Side-chain changes in an antibody Fv against UPF0235 protein CVT80_05070

The starting design is a 229-residue antibody Fv that sits across the strands and neighbouring loops of UPF0235 protein CVT80_05070, from Alphaproteobacteria. All structures and outcomes here come from computation, not from an assay.

Target: MAARPRVSAEFDPAPFLDGTPFAVRATPRAGAEALRCEPGPPPVLHVRVTAPPDAGRANAAVVALLARALGVPKTRLELLRGGSGRDKLFRVRP

Starting design: VH: EVQLVESGAEVKKPGSSVKVSCKASGYTFTDYYMHWVRQAPGQGLEWMGGIFPFSGKTYYAQKFQGRVTITADESTSTAYMELSSLRSEDTAVYYCARIELSEKDERAVWGQGTTVTVSS VL: QSALTQPASVSGSLGQSVTISCTGTSSDVGDIFFVSWYQQHPGKAPNLMIYETKRASGVSNRFSGSKSGNTASLTISGLQAEDEADYYCSSLQINLTLVFGGGTKLTVL

Backbone model:
Amino acid sequence: MAARPRVSAEFDPAPFLDGTPFAVRATPRAGAEALRCEPGPPPVLHVRVTAPPDAGRANAAVVALLARALGVPKTRLELLRGGSGRDKLFRVRP
Amino acid sequence: EVQLVESGAEVKKPGSSVKVSCKASGYTFTDYYMHWVRQAPGQGLEWMGGIFPFSGKTYYAQKFQGRVTITADESTSTAYMELSSLRSEDTAVYYCARIELSEKDERAVWGQGTTVTVSS
Amino acid sequence: QSALTQPASVSGSLGQSVTISCTGTSSDVGDIFFVSWYQQHPGKAPNLMIYETKRASGVSNRFSGSKSGNTASLTISGLQAEDEADYYCSSLQINLTLVFGGGTKLTVL
């Protein structure tokens, strides 16, 4: 059984890599991890994670998924705003 | 300590341009959004625009689009705001400000302000 | 550009409390596009007092921020003479533009 893709094959990470903040809408306790881009302006990344909704575990799962999808180390991702909510503001540090 | 030090006061004639500098120290200049805000005598704060120095991306208030140019020089940790086609209504104090985006350690730092007087 | 609405002026007597409102849209007053409050004395640059509902470092606990719906509020308790100043709210928009309210002049009676 082939693994399902967690990120759309058409997802382009480039707009999110220049240090400019971007919006994320997180859904915890999902059945599977997934990412999709709602086009803008401004674009919003919809992120589904299997972690429970408590802020620490959900945020760690969102960071891990974003790092994989964007092709950057987790240490370059910064959660700027929305630490306890579903709507979050992130950036990739240079 | 984080500081923003602006260039000195300017007296300008209508139709000319002014370029105000803002030298940053005490932090990694390229990591933070830098804003330009003006205040005419007796008036409120008016956002003009801002820059992310790392990428060079700029954002402008619609009112100033086409007249304002914001730049940054990473090597000197200095931001610049140039306003062209000056009018008497542009008489104001011009501030640079670093407004931190993070909810965990939010700190706003403002320059001391640069008085620009436009008179004939 | 979006507008934040503040009263033009408020007043209160020494030792009383006053509240200054700042009303916008849901895109102005929200979880990641929260309102900040600045105090400005004449001839001085603005000074950050509140971001969202948290006090900035070094700000007296007489200053507090709150929000309800699309309105953010700054409350100053135990009014002192030095609280007489102009107060501005601001909000960073999702398109990364910054909006200021029109300002509120606080008079301490």

Numbering is sequential along each chain, not by an antibody scheme. Binder residues are marked heavy or light, and unmarked residues belong to the target.

Contacts converge on Arg81. In CDR-H3, heavy Leu101 forms a backbone hydrogen bond to it and rests on Pro21 and Leu80, while heavy Glu103 pairs its backbone with that of Leu80. Light Ile32 and light Phe34 of CDR-L1 also lie against Arg81. CDR-H2 and CDR-L3 cover Pro21, and salt bridges join heavy Lys57 to Asp18 and heavy Asp31 to Arg93. Each candidate is made from and compared with the baseline, the best design so far.

1. For heavy F52W, L101Y and E103V, the predicted verdict is detrimental. Heavy Trp52 leaves Pro21 for Gly19 and Arg91, while heavy Tyr101 and heavy Val103 only graze the strand around Leu80. The lost hydrogen bonds along this stretch, including one from light Ile32, probably contribute.

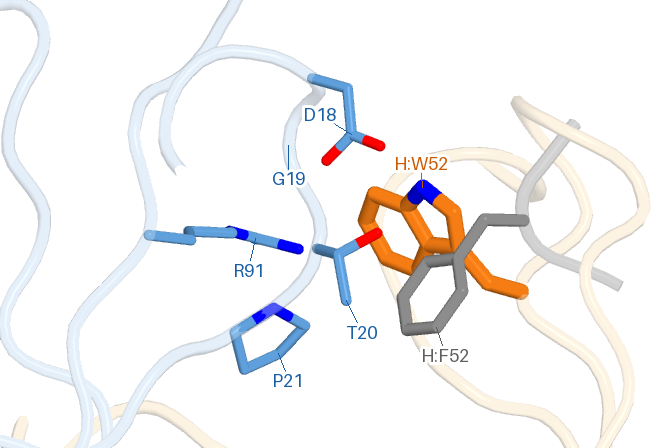
Heavy F52W is shown near Gly19, Pro21 and Arg91, with the old side chain gray, the new one orange and target residues blue. Dashes in these pictures mark polar contacts in a single prediction; a bond that most other predictions lack is treated as absent in the text.

2. The computed binding outcome for heavy L101F with light I32E and I94Y is a large loss. No reliable pose emerges, so the new contacts are unknown. Light Ile32 lies against Asp87 in the baseline, and a glutamate there may be repelled.

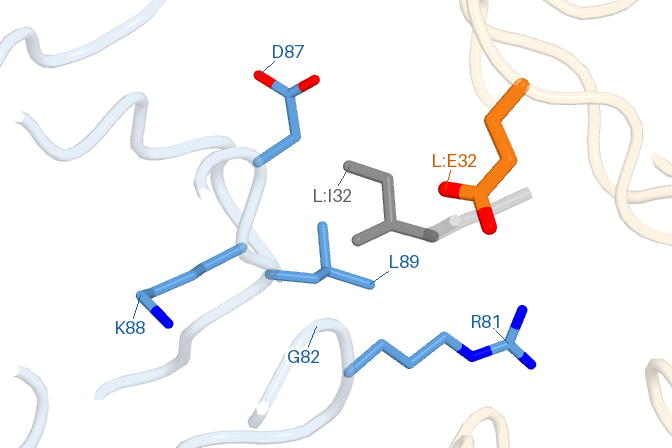
Light I32E is laid onto the baseline pose beside Arg81, Asp87 and Lys88.

3. For heavy L101R and S102I with light I32E, the predicted binding outlook is strongly negative. The pose is again uncertain. Charges replace two hydrophobic side chains that cover Pro21, Leu80 and Arg81, which plausibly costs packing.

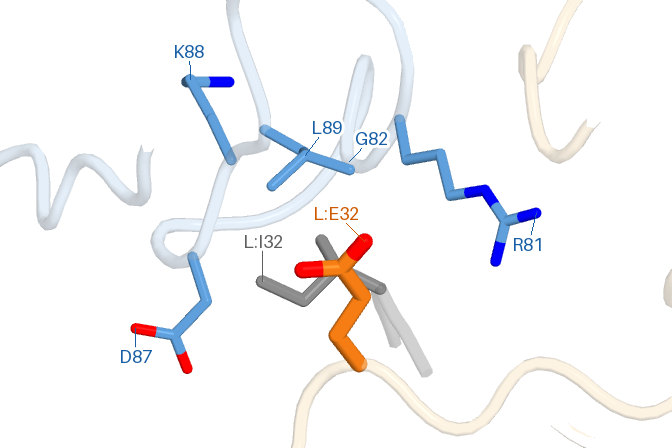
Light I32E is overlaid on the baseline pose near Arg81, Gly82 and Asp87.

4. Once heavy Y59N and E103F and light I32W are made, the modelled interaction is severely undermined. The candidate cannot be placed with confidence. Bulky rings replace two residues that hydrogen-bond around Arg81, so crowding is one possible cause.

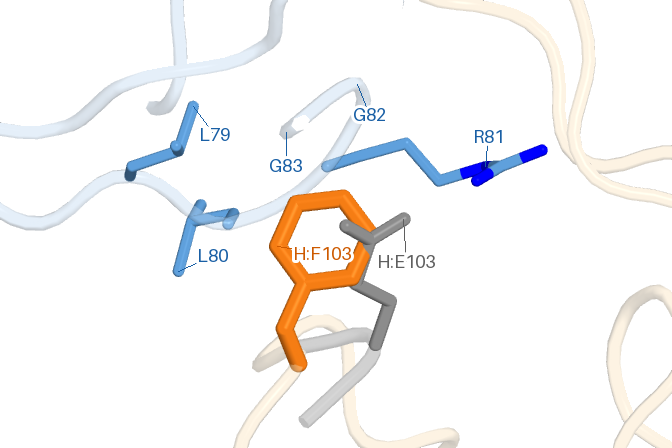
Heavy E103F is shown with the target stretch from Leu79 to Gly83.

5. With heavy F29S and I99E and light I94L, predicted affinity rises, and this candidate becomes the baseline. Heavy Ile99 makes no steady contact, whereas heavy Glu99 forms a salt bridge with Arg81. Light Leu94 in CDR-L3 trades Pro42 for Ala23 and Asp87, and heavy position 29 stays off the interface. The pose shifts, pairing heavy Asp31 with Arg91 and bringing heavy Phe54 onto Gly19 and Thr20. A countercharge for Arg81 is a plausible explanation, although no change is isolated.

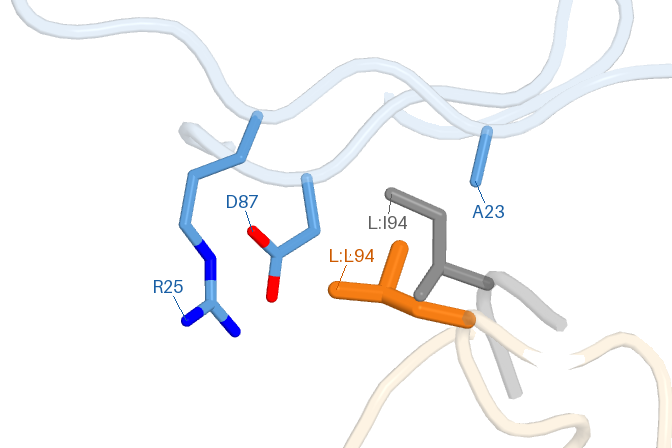
Light I94L is shown near Ala23, Arg25 and Asp87, with the old binder laid onto the new pose.

6. The model suggests that heavy F54N with light L94R and N95M leaves binding about level. In a shifted pose, light Arg94 forms a salt bridge with Glu38, and light Met95 takes over the patch at Ala23 and Asp87. Heavy Asn54 lets go of Gly19 and Thr20, and heavy Leu101 leaves Pro21, so gains and losses may cancel. The baseline stays.

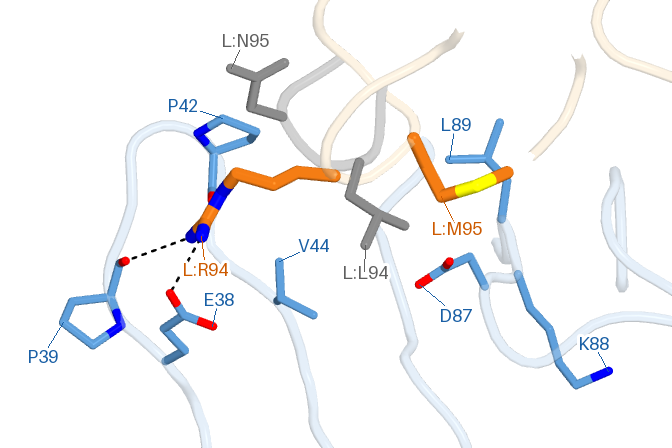
Light L94R and N95M are shown among Glu38, Pro42, Asp87 and Leu89.

7. For heavy F54S with light L92M and L96W, the computed verdict is strongly detrimental. Light Trp96 keeps Pro42 and adds Pro21 and Leu89, but heavy Ser54 and light Met92 have no steady partner. Lost packing on Gly19 and Thr20 may matter, as may repulsion from Glu78, which now lies near heavy Asp31.

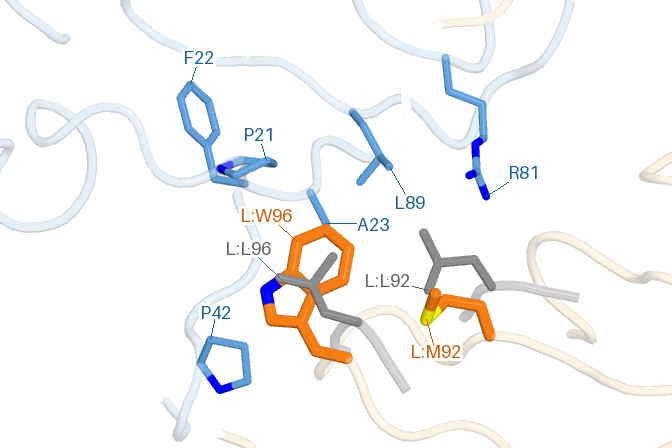
Light L96W and L92M are shown with Pro21, Pro42, Arg81 and Leu89.

8. The predicted outcome for heavy S102Y with light F34P and L94G is a wash. Where heavy Ser102 only brushes Glu78, the tyrosine hydrogen-bonds to Glu78 and Arg91 and lies on Leu80. Light Pro34 and light Gly94 give up packing on Arg81, Ala23 and Asp87, possibly offsetting those additions. None of the changes is kept.

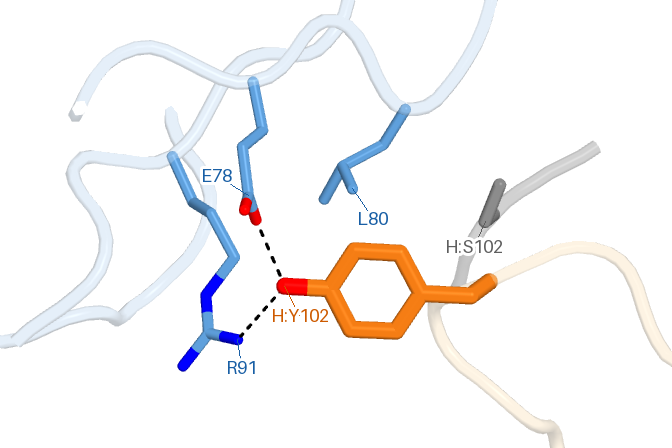
Heavy S102Y is shown beside Glu78, Leu80 and Arg91.

9. For heavy Y59M and S102T with light L96I, the modelled binding outlook is negative. Light Ile96 still meets Pro42, but heavy Met59 scarcely reaches it and light Asn95 loses it. Heavy Thr102, like the serine, only skims Glu78. Aromatic rings stack well on proline, so removing heavy Tyr59 from Pro42 may contribute.

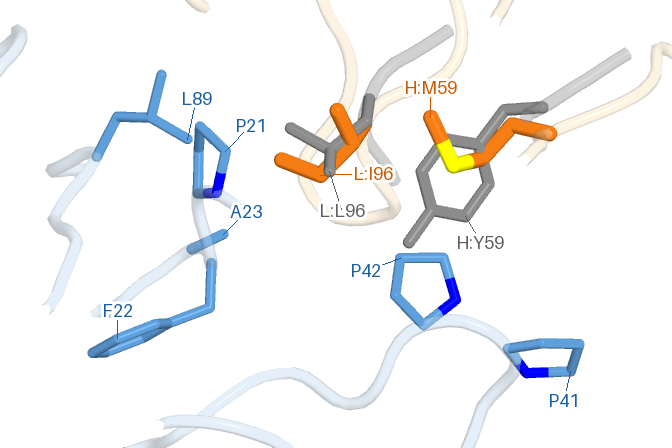
Light L96I and heavy Y59M are shown near Pro21, Pro41 and Pro42.

10. Once light T53D is made, the predicted interaction is strengthened, and the change enters the baseline. Neither side chain at this CDR-L2 position steadily touches the target, and the only added contact is between light Leu96 and Pro21. The contacts do not directly explain the gain, though extra negative charge may suit an arginine-rich target.

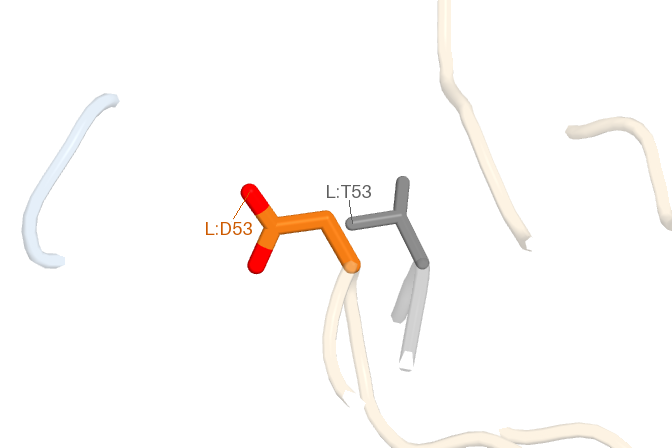
Light T53D is shown with no target residue close enough to draw.

11. With heavy F52I, F54V and E100R, expected affinity falls. Heavy Ile52 keeps Pro21 and heavy Val54 keeps Gly19, but both lose Thr20. Heavy Tyr59 and light Leu96 come off Pro42, and heavy Asp31 nears Glu78. These costs appear to outweigh a new backbone hydrogen bond from heavy Arg100 to Arg81.

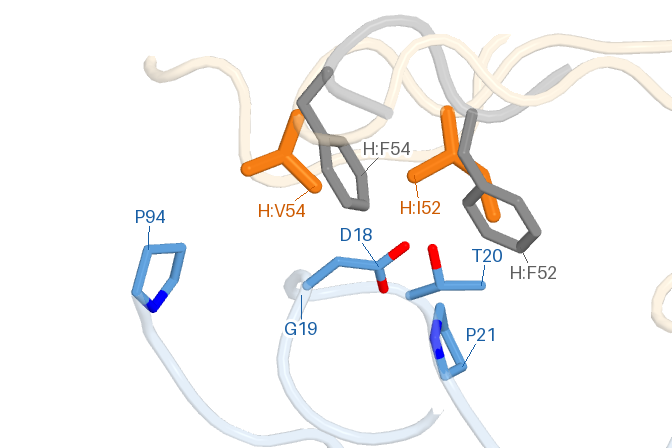
Heavy F54V and F52I are shown beside Gly19, Thr20 and Pro21.

12. The model indicates that heavy F54H and E100D with light L94I weaken the interface. Heavy His54 retains its packing and adds hydrogen bonds to Asp18 and Thr20, and light Ile94 adds Asp87. Heavy Asp100 loses a faint contact with Arg81, and light Leu96 leaves Pro21. These mixed shifts do not clearly explain the result.

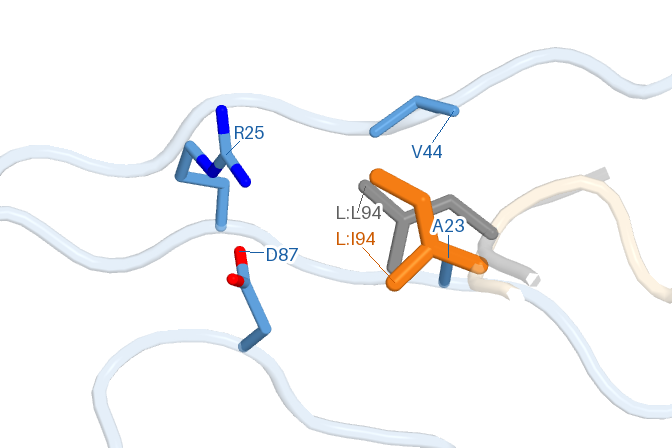
Light L94I is shown with Ala23, Arg25, Val44 and Asp87.

13. For light V29D, F33M and E52Q, the predicted verdict is inconsequential, and the baseline stands. Light Asp29 gains a salt bridge with Arg25 and a backbone hydrogen bond to Arg86, while light Met33 stays on Asp87. Light Gln52 loses the glutamate's packing on Arg81 and hydrogen bond to Gly82, which may help cancel the gains.

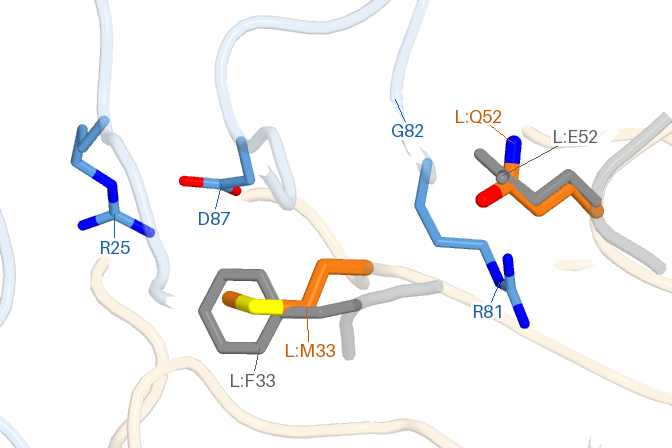
Light E52Q and F33M are shown near Arg81, Gly82 and Asp87.

14. The computed binding outcome for heavy F52Y, F54K and K57R is a large loss. Heavy Tyr52 adds hydrogen bonds to Gly19 and Arg91. However, heavy Lys54 abandons Gly19 and Thr20 and puts a positive charge near Arg91, heavy Arg57 lacks the salt bridge to Asp18, and heavy Asp31 approaches Glu78. Poor charge matching is a likely cause.

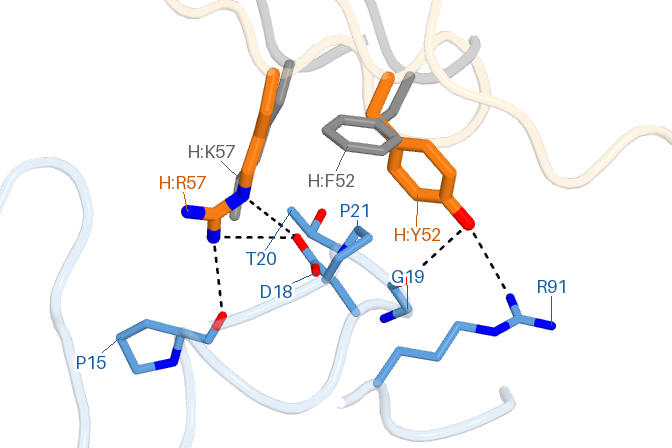
Heavy F52Y and K57R are shown with Asp18, Gly19, Thr20 and Arg91.

15. For heavy F54V and E100R with light L98S, the predicted binding outlook is positive, and all three join the baseline. Heavy Val54 keeps only Gly19, heavy Arg100 grazes Arg81, and light position 98 remains out of contact. Light Leu94 gains Arg25, while heavy Arg107 comes near the like-charged Arg81, so the contacts offer no clear reason. Candidate 11 shares both heavy changes, which places the difference in keeping heavy Phe52, adding light Ser98, or both.

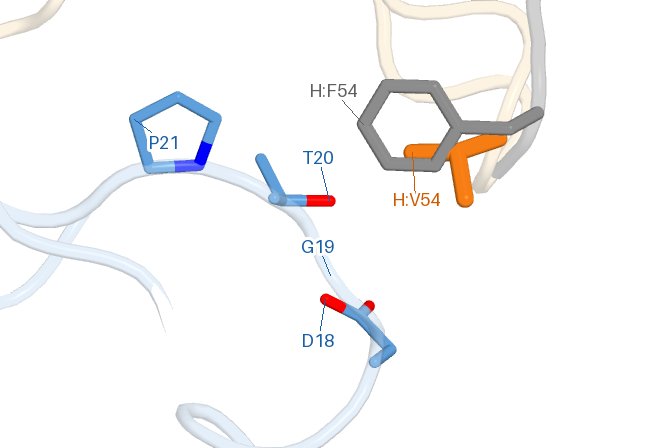
Heavy F54V is shown against the target loop from Asp18 to Pro21.

16. Once heavy V54L, S55H and L101Y are made, the modelled interaction is undermined. Heavy Leu54 stays on Gly19, but heavy His55 loses the serine's hydrogen bond to Thr20, and heavy Tyr101 exchanges Pro21 for Arg81. The looser hold on this loop seems to outweigh better charge pairing at Arg81, where heavy Glu106 forms a salt bridge and heavy Arg107 moves away.

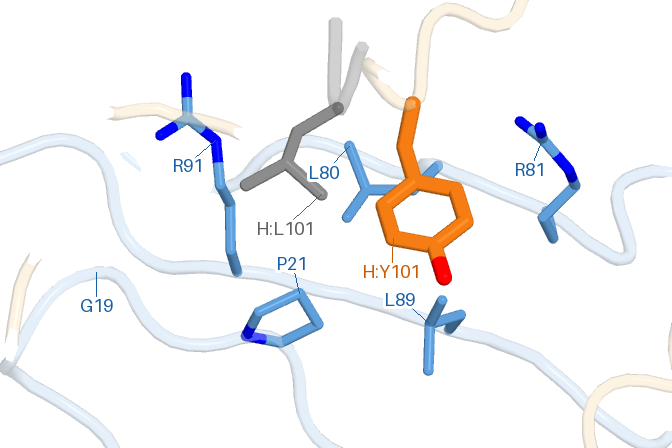
Heavy L101Y is shown among Pro21, Leu80, Arg81 and Arg91.

The best design overall is candidate 15, which has a confidently modelled interface and is predicted to bind far better than the start. It carries heavy F29S, F54V, I99E and E100R, and light T53D, I94L and L98S.

Final design: VH: EVQLVESGAEVKKPGSSVKVSCKASGYTSTDYYMHWVRQAPGQGLEWMGGIFPVSGKTYYAQKFQGRVTITADESTSTAYMELSSLRSEDTAVYYCARERLSEKDERAVWGQGTTVTVSS VL: QSALTQPASVSGSLGQSVTISCTGTSSDVGDIFFVSWYQQHPGKAPNLMIYEDKRASGVSNRFSGSKSGNTASLTISGLQAEDEADYYCSSLQLNLTSVFGGGTKLTVL

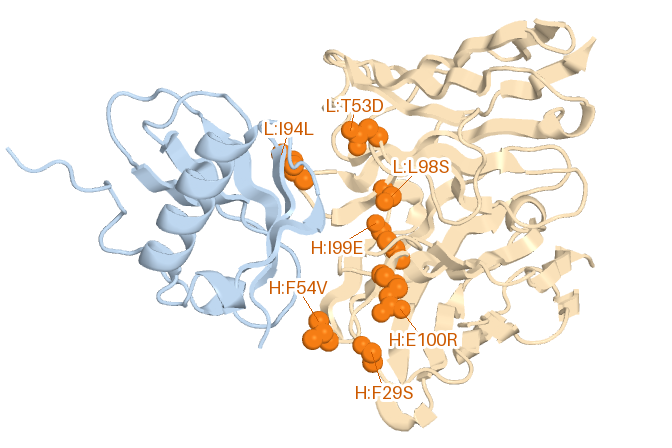
The final complex is shown with the target pale blue, the binder pale orange and side chains that differ from the start as orange spheres.

The predictions favor a binder that surrounds Arg81 with acidic and aromatic side chains, here heavy Glu99, light Glu52 and light Phe34. Along the loop from Asp18 to Pro21, they favor phenylalanine at heavy 52, a small hydrogen-bonding residue at heavy 55 and lysine at heavy 57, with valine sufficient at heavy 54. Leucine at heavy 101 spans Pro21 and Leu80, tyrosine at heavy 59 covers Pro42, and leucines at light 94 and 96 cover Ala23 and both prolines. Aspartate at light 53 is the only change predicted to help in isolation, so the other preferences are inferred from combinations.

The predictions disfavor combinations that put aromatic or charged residues at heavy 101 or light 32, replace heavy Glu103 with a hydrophobic residue, place lysine near Arg91, or draw heavy Asp31 toward Glu78.